# Fitting an antibody to an anti-sigma factor antagonist

How can a binder hold a surface where charged arginines lie among nonpolar side chains? Charges need polar partners or water, while nonpolar patches need a close-fitting cover. This is the problem posed by the target here, an anti-sigma factor antagonist from an unclassified Micromonospora, possibly one domain of the full protein.

Target sequence: MEHSGERFHVVTDVHDHMVELRPVGEIDIASVAAFRAALWAAPARPVLRVDLSGVRLLSAAGVRALVATHLRVRARGGELVLTDPDPVVARVLRVTGLHRVLPVRCSDRAPALAGHTRELVACAA

Starting antibody Fv: VH: EVQLQESGPGLVQPSQSLSITCTVSGFSLTDYEVHWVRQSPGKGLEWLGVILDDGETIYNAAFISRLSISKDNSKSQVFFKMNSLQTNDTAIYFCVRNGDLIGAFEYWGQGTLVTVSA VL: DVLMTQTPLSLPVSLGDQASISCRSSQTLLNSSGNTYLEWYLQKPGQSPKLLIYKVSNRASGVPDRFSGSGSGTDFTLKISRVEAADLGVYYCFQTLTKPYTFGGGTKLEIK

Predicted complex (target, then binder):
């Protein structure tokens, strides 16, 4: 049974050189409009980082939203980076081929200090 | 089944405005951006601009003063308008979409010839 | 604007020949992430351009392996190992590193 406090939502942090977007919950047909709206609202920065650590499900619609965002960010001169997918989501990225066109990175330690971004490394698993 | 089709006026007089409609099918304009490219004898292929999935536009600076791109997502239509046409604007005008995973231009309309002549 | 210079402007061949087309950009097409944004298109008479190669050397779906792209920085080459009649037309290079995106002037591959 789902609780109302576990509804899909997106946490956004804006920095001078980067926007960090953290969707939480399932990205499916019911939530993809909200996910797309958050991606559309992100201010332009050299890097858009989408932290997937809170994503339990990534549907085909969610992948399409990420592809559209990739194209838009590139058109604005920036780069989309995906971080911290769990194994289920990572498999979706591999099956769809999205991992070949976008950087997929992992954090190697606890959340970044104030005013700093997380250090990224190759994903361990 | 991705298709793009341009519809334009064919003949335009100098100093007038050009309007072209690109009707798309097989994809949603909320998921993809649409580029405009023209091909003329004098300049060859020229990228003119893009309307992004969120509706923002980016124009080639050479055309920015006279070019406007807009869209209606619900009608699957992109609208191209260019003012103050001259004879050297005679060209085939294309609407173009990127590939699904490839940023390159995989899907092209057939193009519409616009002739600017007195 | 990034100037894209193609040579030759016209390339007459016999069927079965190897063909080589050069494209030079006025600045590097390598971005900070390590990608080089150089593409090749073929336009046959009366048709829209068709994507052949993206990111210098990757063939688009359905493009035969007799087409190969190479190069780096500012110098790029498209090679066709054995020209067929279906390969005739005008070849364009294209950069998408910086706006405005710009095409080369074209190289016409034709029967001599």
């Amino acid at each position: 049974m789902e609780h109302s406090g576990e509804r899909f939502h997106v946490v956004t942090d804006v920095h001078d050189h980067m926007v960090e977007l953290r969707p939480v919950g399932e990205i499916d047909i019911a939530s993809v409009a909200a996910f797309r709206a958050a991606l559309w609202a992100a201010p332009a920065r050299p890097v858009l980082r989408v932290d997937l650590s809170g994503v339990r499900l990534l549907s085909a619609a969610g992948v399409r939203a990420l592809v559209a965002t990739h194209l838009r960010v590139r058109a604005r001169g920036g780069e989309l980076v995906l971080t911290d997918p769990d194994p289920v989501v990572a498999r979706v990225l591999r099956v769809t081929g999205l991992h070949r066109v976008l950087p997929v990175r992992c954090s190697d330690r606890a959340p970044a200090l104030a005013g700093h971004t997380r250090e990224l490394v190759a994903c361990a698993a | 089944e991705v298709q793009l089709q341009e519809s334009g006026p064919g003949l335009v007089q100098p100093s007038q405005s050009l309007s072209i409609t690109c009707t798309v099918s097989g994809f949603s304009l909320t998921d993809y951006e649409v580029h405009w490219v023209r091909q003329s004898p004098g300049k060859g292929l020229e990228w003119l601009g893009v309307i992004l999935d969120d509706g923002e536009t980016i124009y080639n600076a050479a055309f920015i003063s006279r070019l406007s791109i807009s869209k209606d997502n619900s009608k699957s239509q992109v609208f191209f308008k260019m003012n103050s046409l001259q004879t050297n604007d005679t060209a085939i005008y294309f609407c173009v979409r990127n590939g699904d995973l490839i940023g390159a231009f995989e899907y092209w309309g057939q193009g519409t010839l616009v002739t600017v002549s007195a | 604007d990034v100037l894209m210079t193609q040579t030759p402007l016209s390339l007459p061949v016999s069927l079965g020949d190897q063909a080589s087309i050069s494209c030079r950009s006025s600045q590097t097409l390598l971005n900070s992430s390590g990608n080089t944004y150089l593409e090749w298109y073929l336009q046959k008479p009366g048709q829209s351009p068709k994507l052949l190669i993206y990111k210098v050397s990757n063939r688009a779906s359905g493009v035969p392996d007799r087409f190969s792209g190479s190069g780096s920085g500012t110098d790029f080459t498209l090679k066709i190992s054995r020209v067929e009649a279906a390969d005739l037309g005008v070849y364009y290079c294209f950069q998408t590193l910086t706006k405005p995106y710009t095409f080369g002037g074209g190289t016409k591959l034709e029967i001599k």

All structures and outcomes below are computed by a structural model, so they are plausible but untested predictions.

Binder residues are marked heavy or light and numbered sequentially along each chain; other residues belong to the target. Each round modifies the baseline, the best design so far.

## Round 1

Problem: Heavy Y32 (CDR-H1) rests against R64, heavy D53 (CDR-H2) hydrogen-bonds to W40 and forms a salt bridge with R72, and heavy L101 (CDR-H3) touches G97. How do heavy Y32P, D53T and L101R change predicted affinity?

Solution: They probably lower it greatly, and the baseline stays. No reliable bound arrangement emerges. Losing the acid beside R72, constraining a loop with proline or adding a charge near G97 could each contribute.

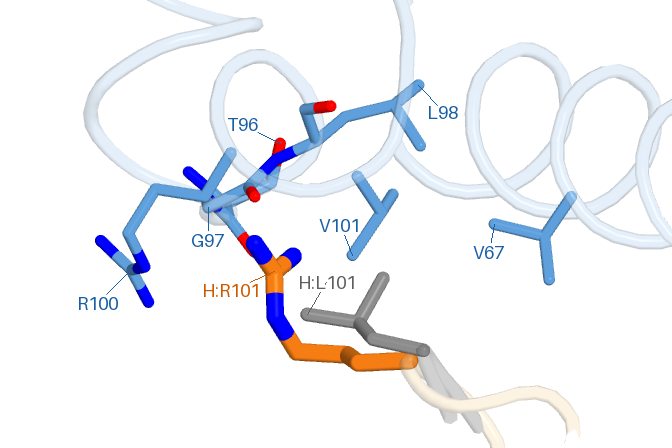
Heavy L101R overlaid on the baseline pose near V67, G97 and V101, with the old side chain gray, the new orange and target residues blue. Only one of the repeated predictions is pictured each time, with dashes for its possible hydrogen bonds; the text counts only contacts that most of the models share.

## Round 2

Problem: Heavy L101 touches G97, while light K99 (CDR-L3) contacts A75 and hydrogen-bonds to its backbone. Are heavy L101F and light K99L bad news for predicted binding?

Solution: Yes, very bad news, and both are dropped. The model cannot place this variant with confidence. Phenylalanine may fit poorly where leucine sits, and a leucine side chain cannot supply lysine's hydrogen bond.

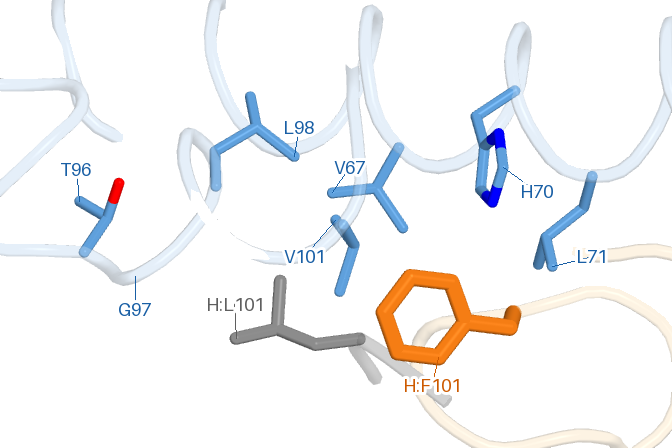
Heavy L101F overlaid on the baseline pose near V67, L71 and G97.

## Round 3

Problem: Heavy E33 (CDR-H1) touches L71, heavy L52 (CDR-H2) meets A75 and R76, and heavy D53 engages W40 and R72. Is modelled binding lower or higher after heavy E33F, L52W and D53Y?

Solution: Much lower, so the baseline holds. The bound position becomes uncertain. Three bulky rings may crowd the target helix, and the acid at heavy 53 is gone.

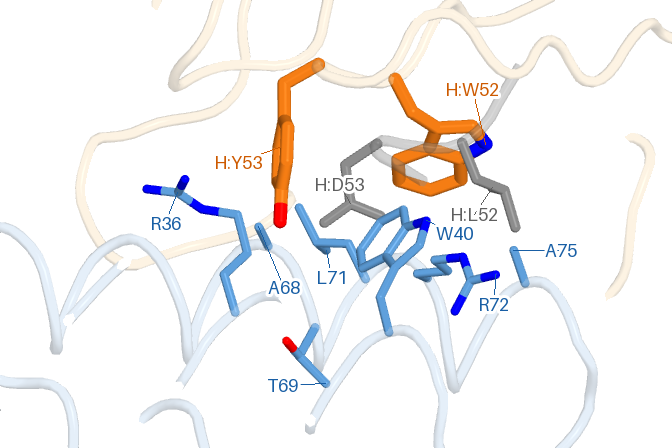
Heavy D53Y and L52W near W40, R72 and A75.

## Round 4

Problem: Heavy D54 (CDR-H2) touches W40 and forms salt bridges with R72 and R76. Heavy L101 meets G97, and light S33 (CDR-L1) grazes E79. How would you describe the expected impact of heavy D54G, heavy L101P and light S33R on binding?

Solution: Strongly negative, most likely, and none is kept. There is no dependable complex to inspect. Glycine and proline may disturb their loops, but the effects cannot be separated.

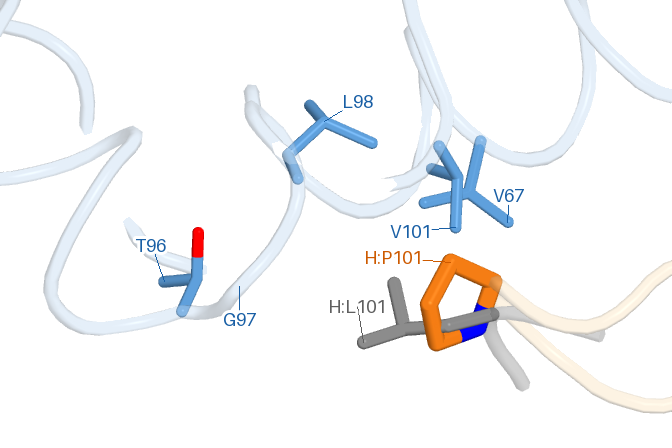
Heavy L101P overlaid on the baseline pose near V67, G97 and L98.

## Round 5

Problem: Heavy D54 lies against W40 and R72 and pairs its charge with R72 and R76. How does heavy D54N alone change predicted affinity?

Solution: It probably raises it, and this becomes the baseline. Asparagine keeps the packing against W40 and R72 but gives up both salt bridges. With heavy D53 and E56 already acidic, a neutral amide may ease repulsion within the loop and cost less to withdraw from water.

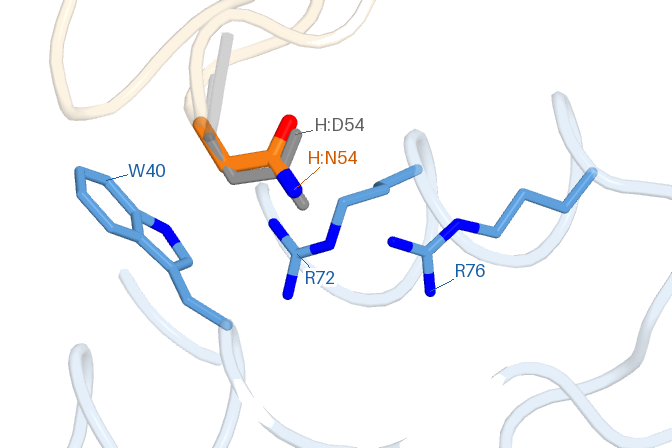
Heavy D54N beside W40, R72 and R76.

## Round 6

Problem: Light N31 (CDR-L1) has no consistent contact with the target. Is light N31S bad news for predicted binding?

Solution: Yes, and asparagine stays. The serine hydrogen-bonds to E79, and light S33 and N35 gain bonds there too. However, heavy T30, D31 and Y32 lose contacts with W40, R36 and R64, respectively. The binder may tilt toward its light chain at the expense of CDR-H1.

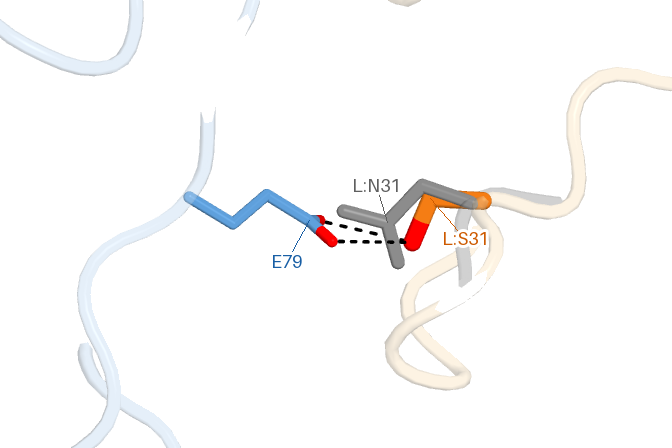
Light N31S near E79, with the old binder overlaid on the new pose.

## Round 7

Problem: Heavy I58 (CDR-H2) touches A75, heavy D100 (CDR-H3) brushes V67, and light K99 hydrogen-bonds to the A75 backbone. Is modelled binding lower or higher after heavy I58Y, heavy D100R and light K99Q?

Solution: Much lower, and all are discarded. The tyrosine meets R76 instead of A75, the arginine only brushes V67, and the glutamine preserves the backbone bond. CDR-H1 loses its packing against W40 and R64. Reversing a charge to positive near an arginine-rich surface may add to the cost.

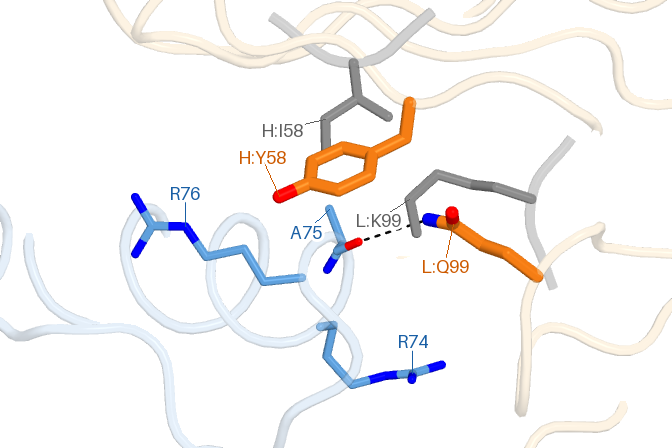
Light K99Q and heavy I58Y near R74, A75 and R76.

## Round 8

Problem: Heavy T30 (CDR-H1) touches W40, and heavy L52 now rests against R72. Heavy D53 contacts A68, hydrogen-bonds to W40 and forms a salt bridge with R72. How would you describe the expected impact of heavy T30I, L52G and D53K on binding?

Solution: Strongly negative, most likely, so the baseline remains. The model finds no convincing placement. Lysine may repel R72, while glycine removes the side chain that covers it.

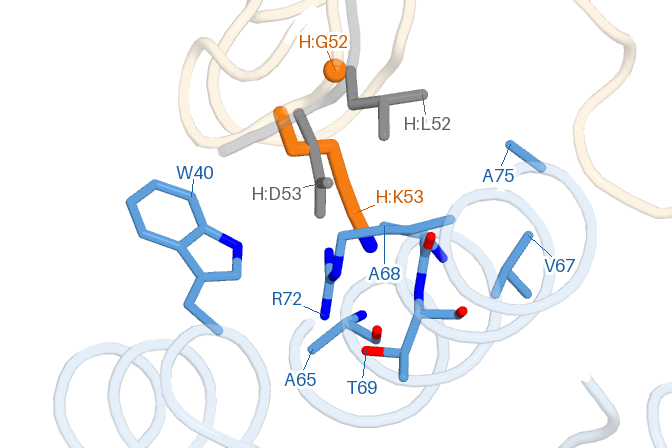
Heavy D53K and L52G overlaid on the baseline pose near W40, A68 and R72.

## Round 9

Problem: Light S33 now hydrogen-bonds to E79. How does light S33F change predicted affinity?

Solution: It probably leaves it unchanged, and the replacement is set aside. The ring covers V47, E79, V81 and P103, and light Y37 gains a hydrogen bond to E79. The serine's bond disappears, as do the heavy T30 contact and heavy D53 hydrogen bond with W40. Gains and losses may cancel.

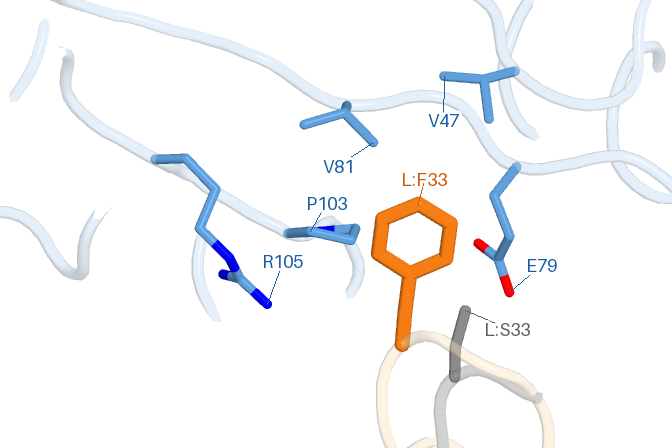
Light S33F beside V47, E79, V81 and P103.

## Round 10

Problem: Heavy I58 sits against A75. Is heavy I58Y on its own bad news for predicted binding?

Solution: Yes, and isoleucine stays. Tyrosine again trades A75 for R76. The light chain gains contacts with E79, but heavy-chain contacts with W40 and R64 are lost, suggesting that the larger ring shifts the binder. The milder drop than in round 7 suggests that the other replacements there add harm.

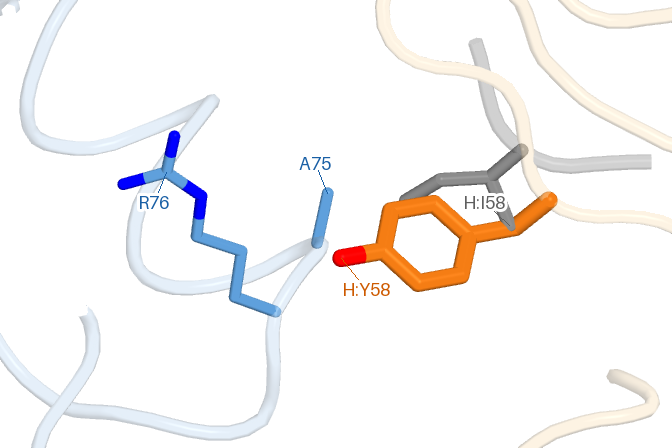
Heavy I58Y near A75 and R76.

## Round 11

Problem: Heavy N54 lies against W40 and R72, heavy D100 grazes V67, and light N31 lacks a regular partner. Is modelled binding lower or higher after heavy N54D, heavy D100T and light N31K?

Solution: Lower, so the baseline holds. The salt bridges to R72 and R76 return, the threonine grazes V67, and the lysine hydrogen-bonds to the G77 backbone. Heavy Y32 loses R64. Undoing round 5 plausibly explains some of the decline, though the other replacements may contribute.

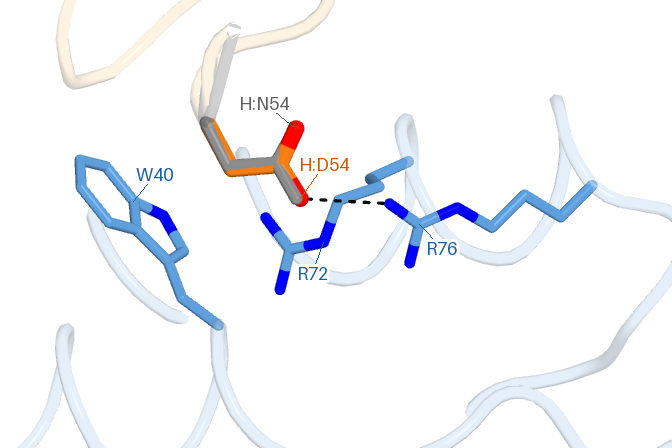
Heavy N54D beside W40, R72 and R76.

## Round 12

Problem: Light S33 hydrogen-bonds to E79, and light Y101 (CDR-L3) just reaches A75. How would you describe the expected impact of light S33F and Y101W on binding?

Solution: Positive, most likely, and both enter the baseline. Phenylalanine covers V47, E79, V81 and P103, while tryptophan rests against A75. Heavy Y32 gains L71, heavy I58 gains R76 and light N35 bonds to E79, though some contacts with W40 and R64 fade. Because S33F alone makes little difference, the gain may come from tryptophan or from the pairing.

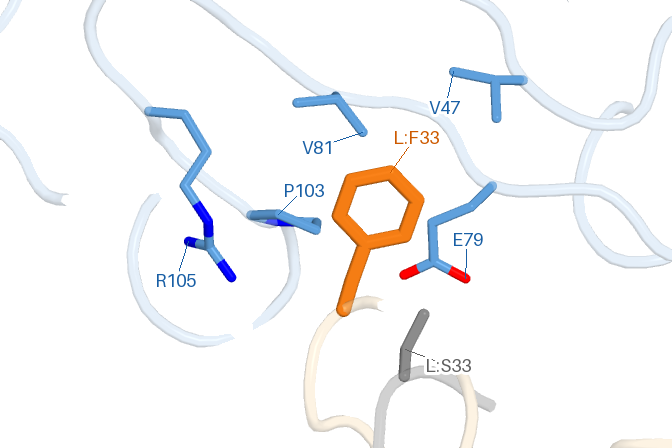
Light S33F near V47, E79, V81 and P103.

## Round 13

Problem: Heavy E33 and heavy N98 (CDR-H3) both touch L71, and light T96 (CDR-L3) makes a backbone hydrogen bond with R74. How do heavy E33V, heavy N98Y and light T96Y change predicted affinity?

Solution: They probably raise it, and all three join the baseline. Heavy V33 meets A75, heavy Y98 spans L71 and A75, and light Y96 keeps the backbone bond. Heavy L52 gains R76 as heavy I58 leaves A75. Removing a charge beside nonpolar L71 may help, but no replacement can be credited individually.

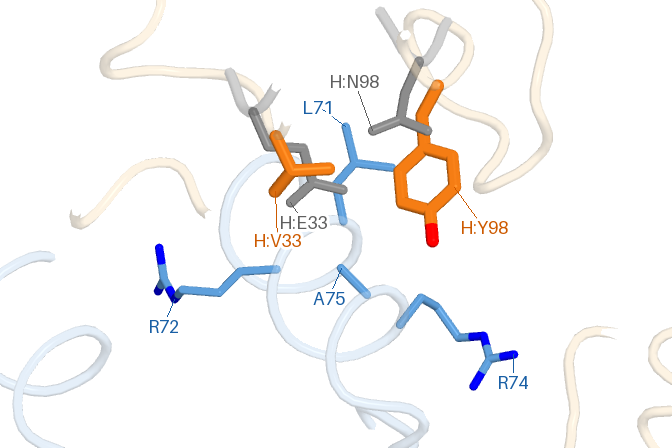
Heavy E33V and N98Y near L71, R74 and A75.

## Round 14

Problem: Heavy Y98 covers L71 and A75. Is heavy Y98S bad news for predicted binding?

Solution: No, neither good nor bad, and tyrosine stays. Serine scarcely reaches L71, and heavy L101 loses V67, but heavy V50 meets A75 and light Y96 settles against R74. Neighbors may compensate, so the ring at heavy 98 seems dispensable.

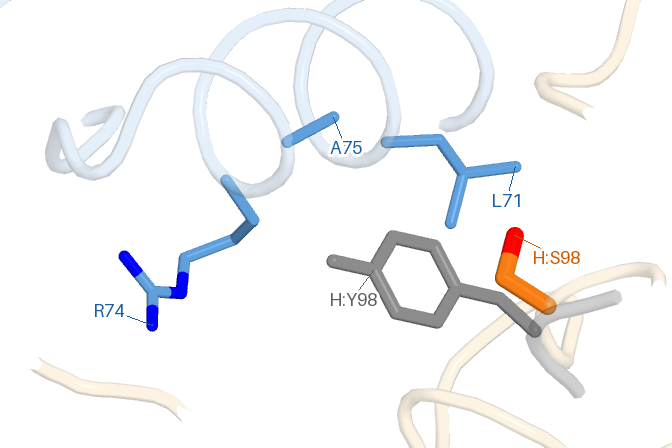
Heavy Y98S near L71, R74 and A75.

## Round 15

Problem: Light N35 (CDR-L1) hydrogen-bonds to E79. Is modelled binding lower or higher after light N35S?

Solution: Neither; it is essentially the same, and the baseline stands. The shorter serine has no lasting target contact, while light Y37 gains packing against E79. With other partners available to E79, this bond may matter little.

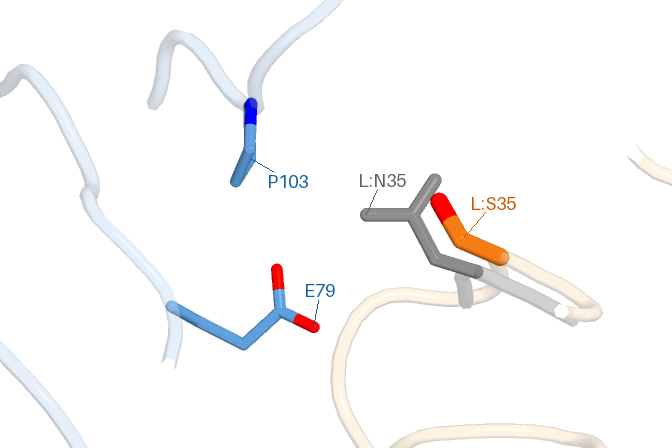
Light N35S near E79 and P103.

## Round 16

Problem: Light Y37 (CDR-L1) lies against R74 and hydrogen-bonds to E79. How would you describe the expected impact of light Y37R on binding?

Solution: Negligible, most likely, so tyrosine remains. Arginine forms a salt bridge with E79 and bonds to the G78 backbone, while heavy Y98 takes over contact with R74. Heavy L52 loses R72, heavy L101 loses V67, and light K55 loses its bond to the V101 backbone. These losses may offset the new charge pair.

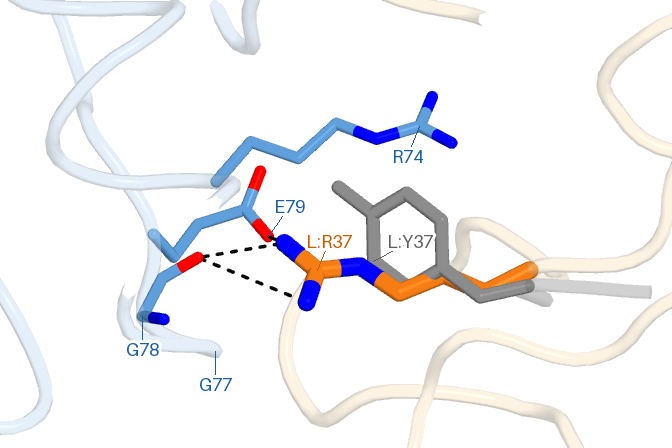
Light Y37R near R74, G78 and E79.

## Round 17

Problem: Heavy I102 (CDR-H3) skims L71 and V101, and light W101 now rests against G77. How do heavy I102T and light W101Y change predicted affinity?

Solution: They probably leave it unchanged, and neither is adopted. Threonine makes no persistent contact, while tyrosine hydrogen-bonds to the backbones of R74, A75 and G77. Heavy D100 replaces heavy L101 against V67. Either ring appears workable at light 101 in this setting.

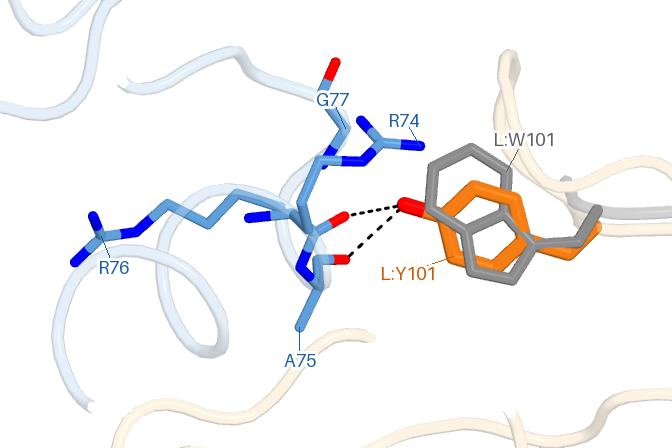
Light W101Y near R74, A75 and G77.

## The resulting design

The best design comes from round 13 and carries heavy E33V, D54N and N98Y with light S33F, T96Y and Y101W. Its interface is modelled with confidence, and it is predicted to bind far better than the starting antibody.

Final sequence: VH: EVQLQESGPGLVQPSQSLSITCTVSGFSLTDYVVHWVRQSPGKGLEWLGVILDNGETIYNAAFISRLSISKDNSKSQVFFKMNSLQTNDTAIYFCVRYGDLIGAFEYWGQGTLVTVSA VL: DVLMTQTPLSLPVSLGDQASISCRSSQTLLNSFGNTYLEWYLQKPGQSPKLLIYKVSNRASGVPDRFSGSGSGTDFTLKISRVEAADLGVYYCFQYLTKPWTFGGGTKLEIK

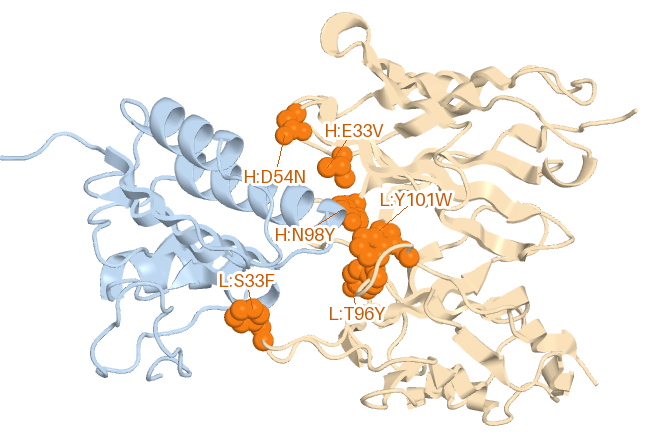
The whole final complex, with the target pale blue, the binder pale orange and side chains that differ from the start as orange spheres.

## What this target wants from a binder

The predictions favor uncharged side chains over the helical patch at L71 and A75, supplied here by heavy Y32, V33 and Y98, although serine also serves at heavy 98. Beside this patch, they favor acids at heavy 53 and 56 facing R72 and R76, with neutral N54 against W40. Aliphatic heavy L52 and I58 lie along these arginines, and heavy L101 covers V67, G97 and V101.

On the light chain, the favored design places F33 over V47 and V81, polar N31, N35 and Y37 around E79, and an aromatic ring at position 101 near G77. Light Y96 holds R74 through a backbone hydrogen bond, while light K55 and K99 bond to the backbones of V101 and R76.

The predictions argue against aspartate at heavy 54, tyrosine at heavy 58 and serine at light 31. They also counsel keeping heavy L52, D53 and L101: every variant that alters one loses a reliable placement, though always alongside other replacements. An extra salt bridge or hydrogen bond is worth judging by what happens to the rest of the interface.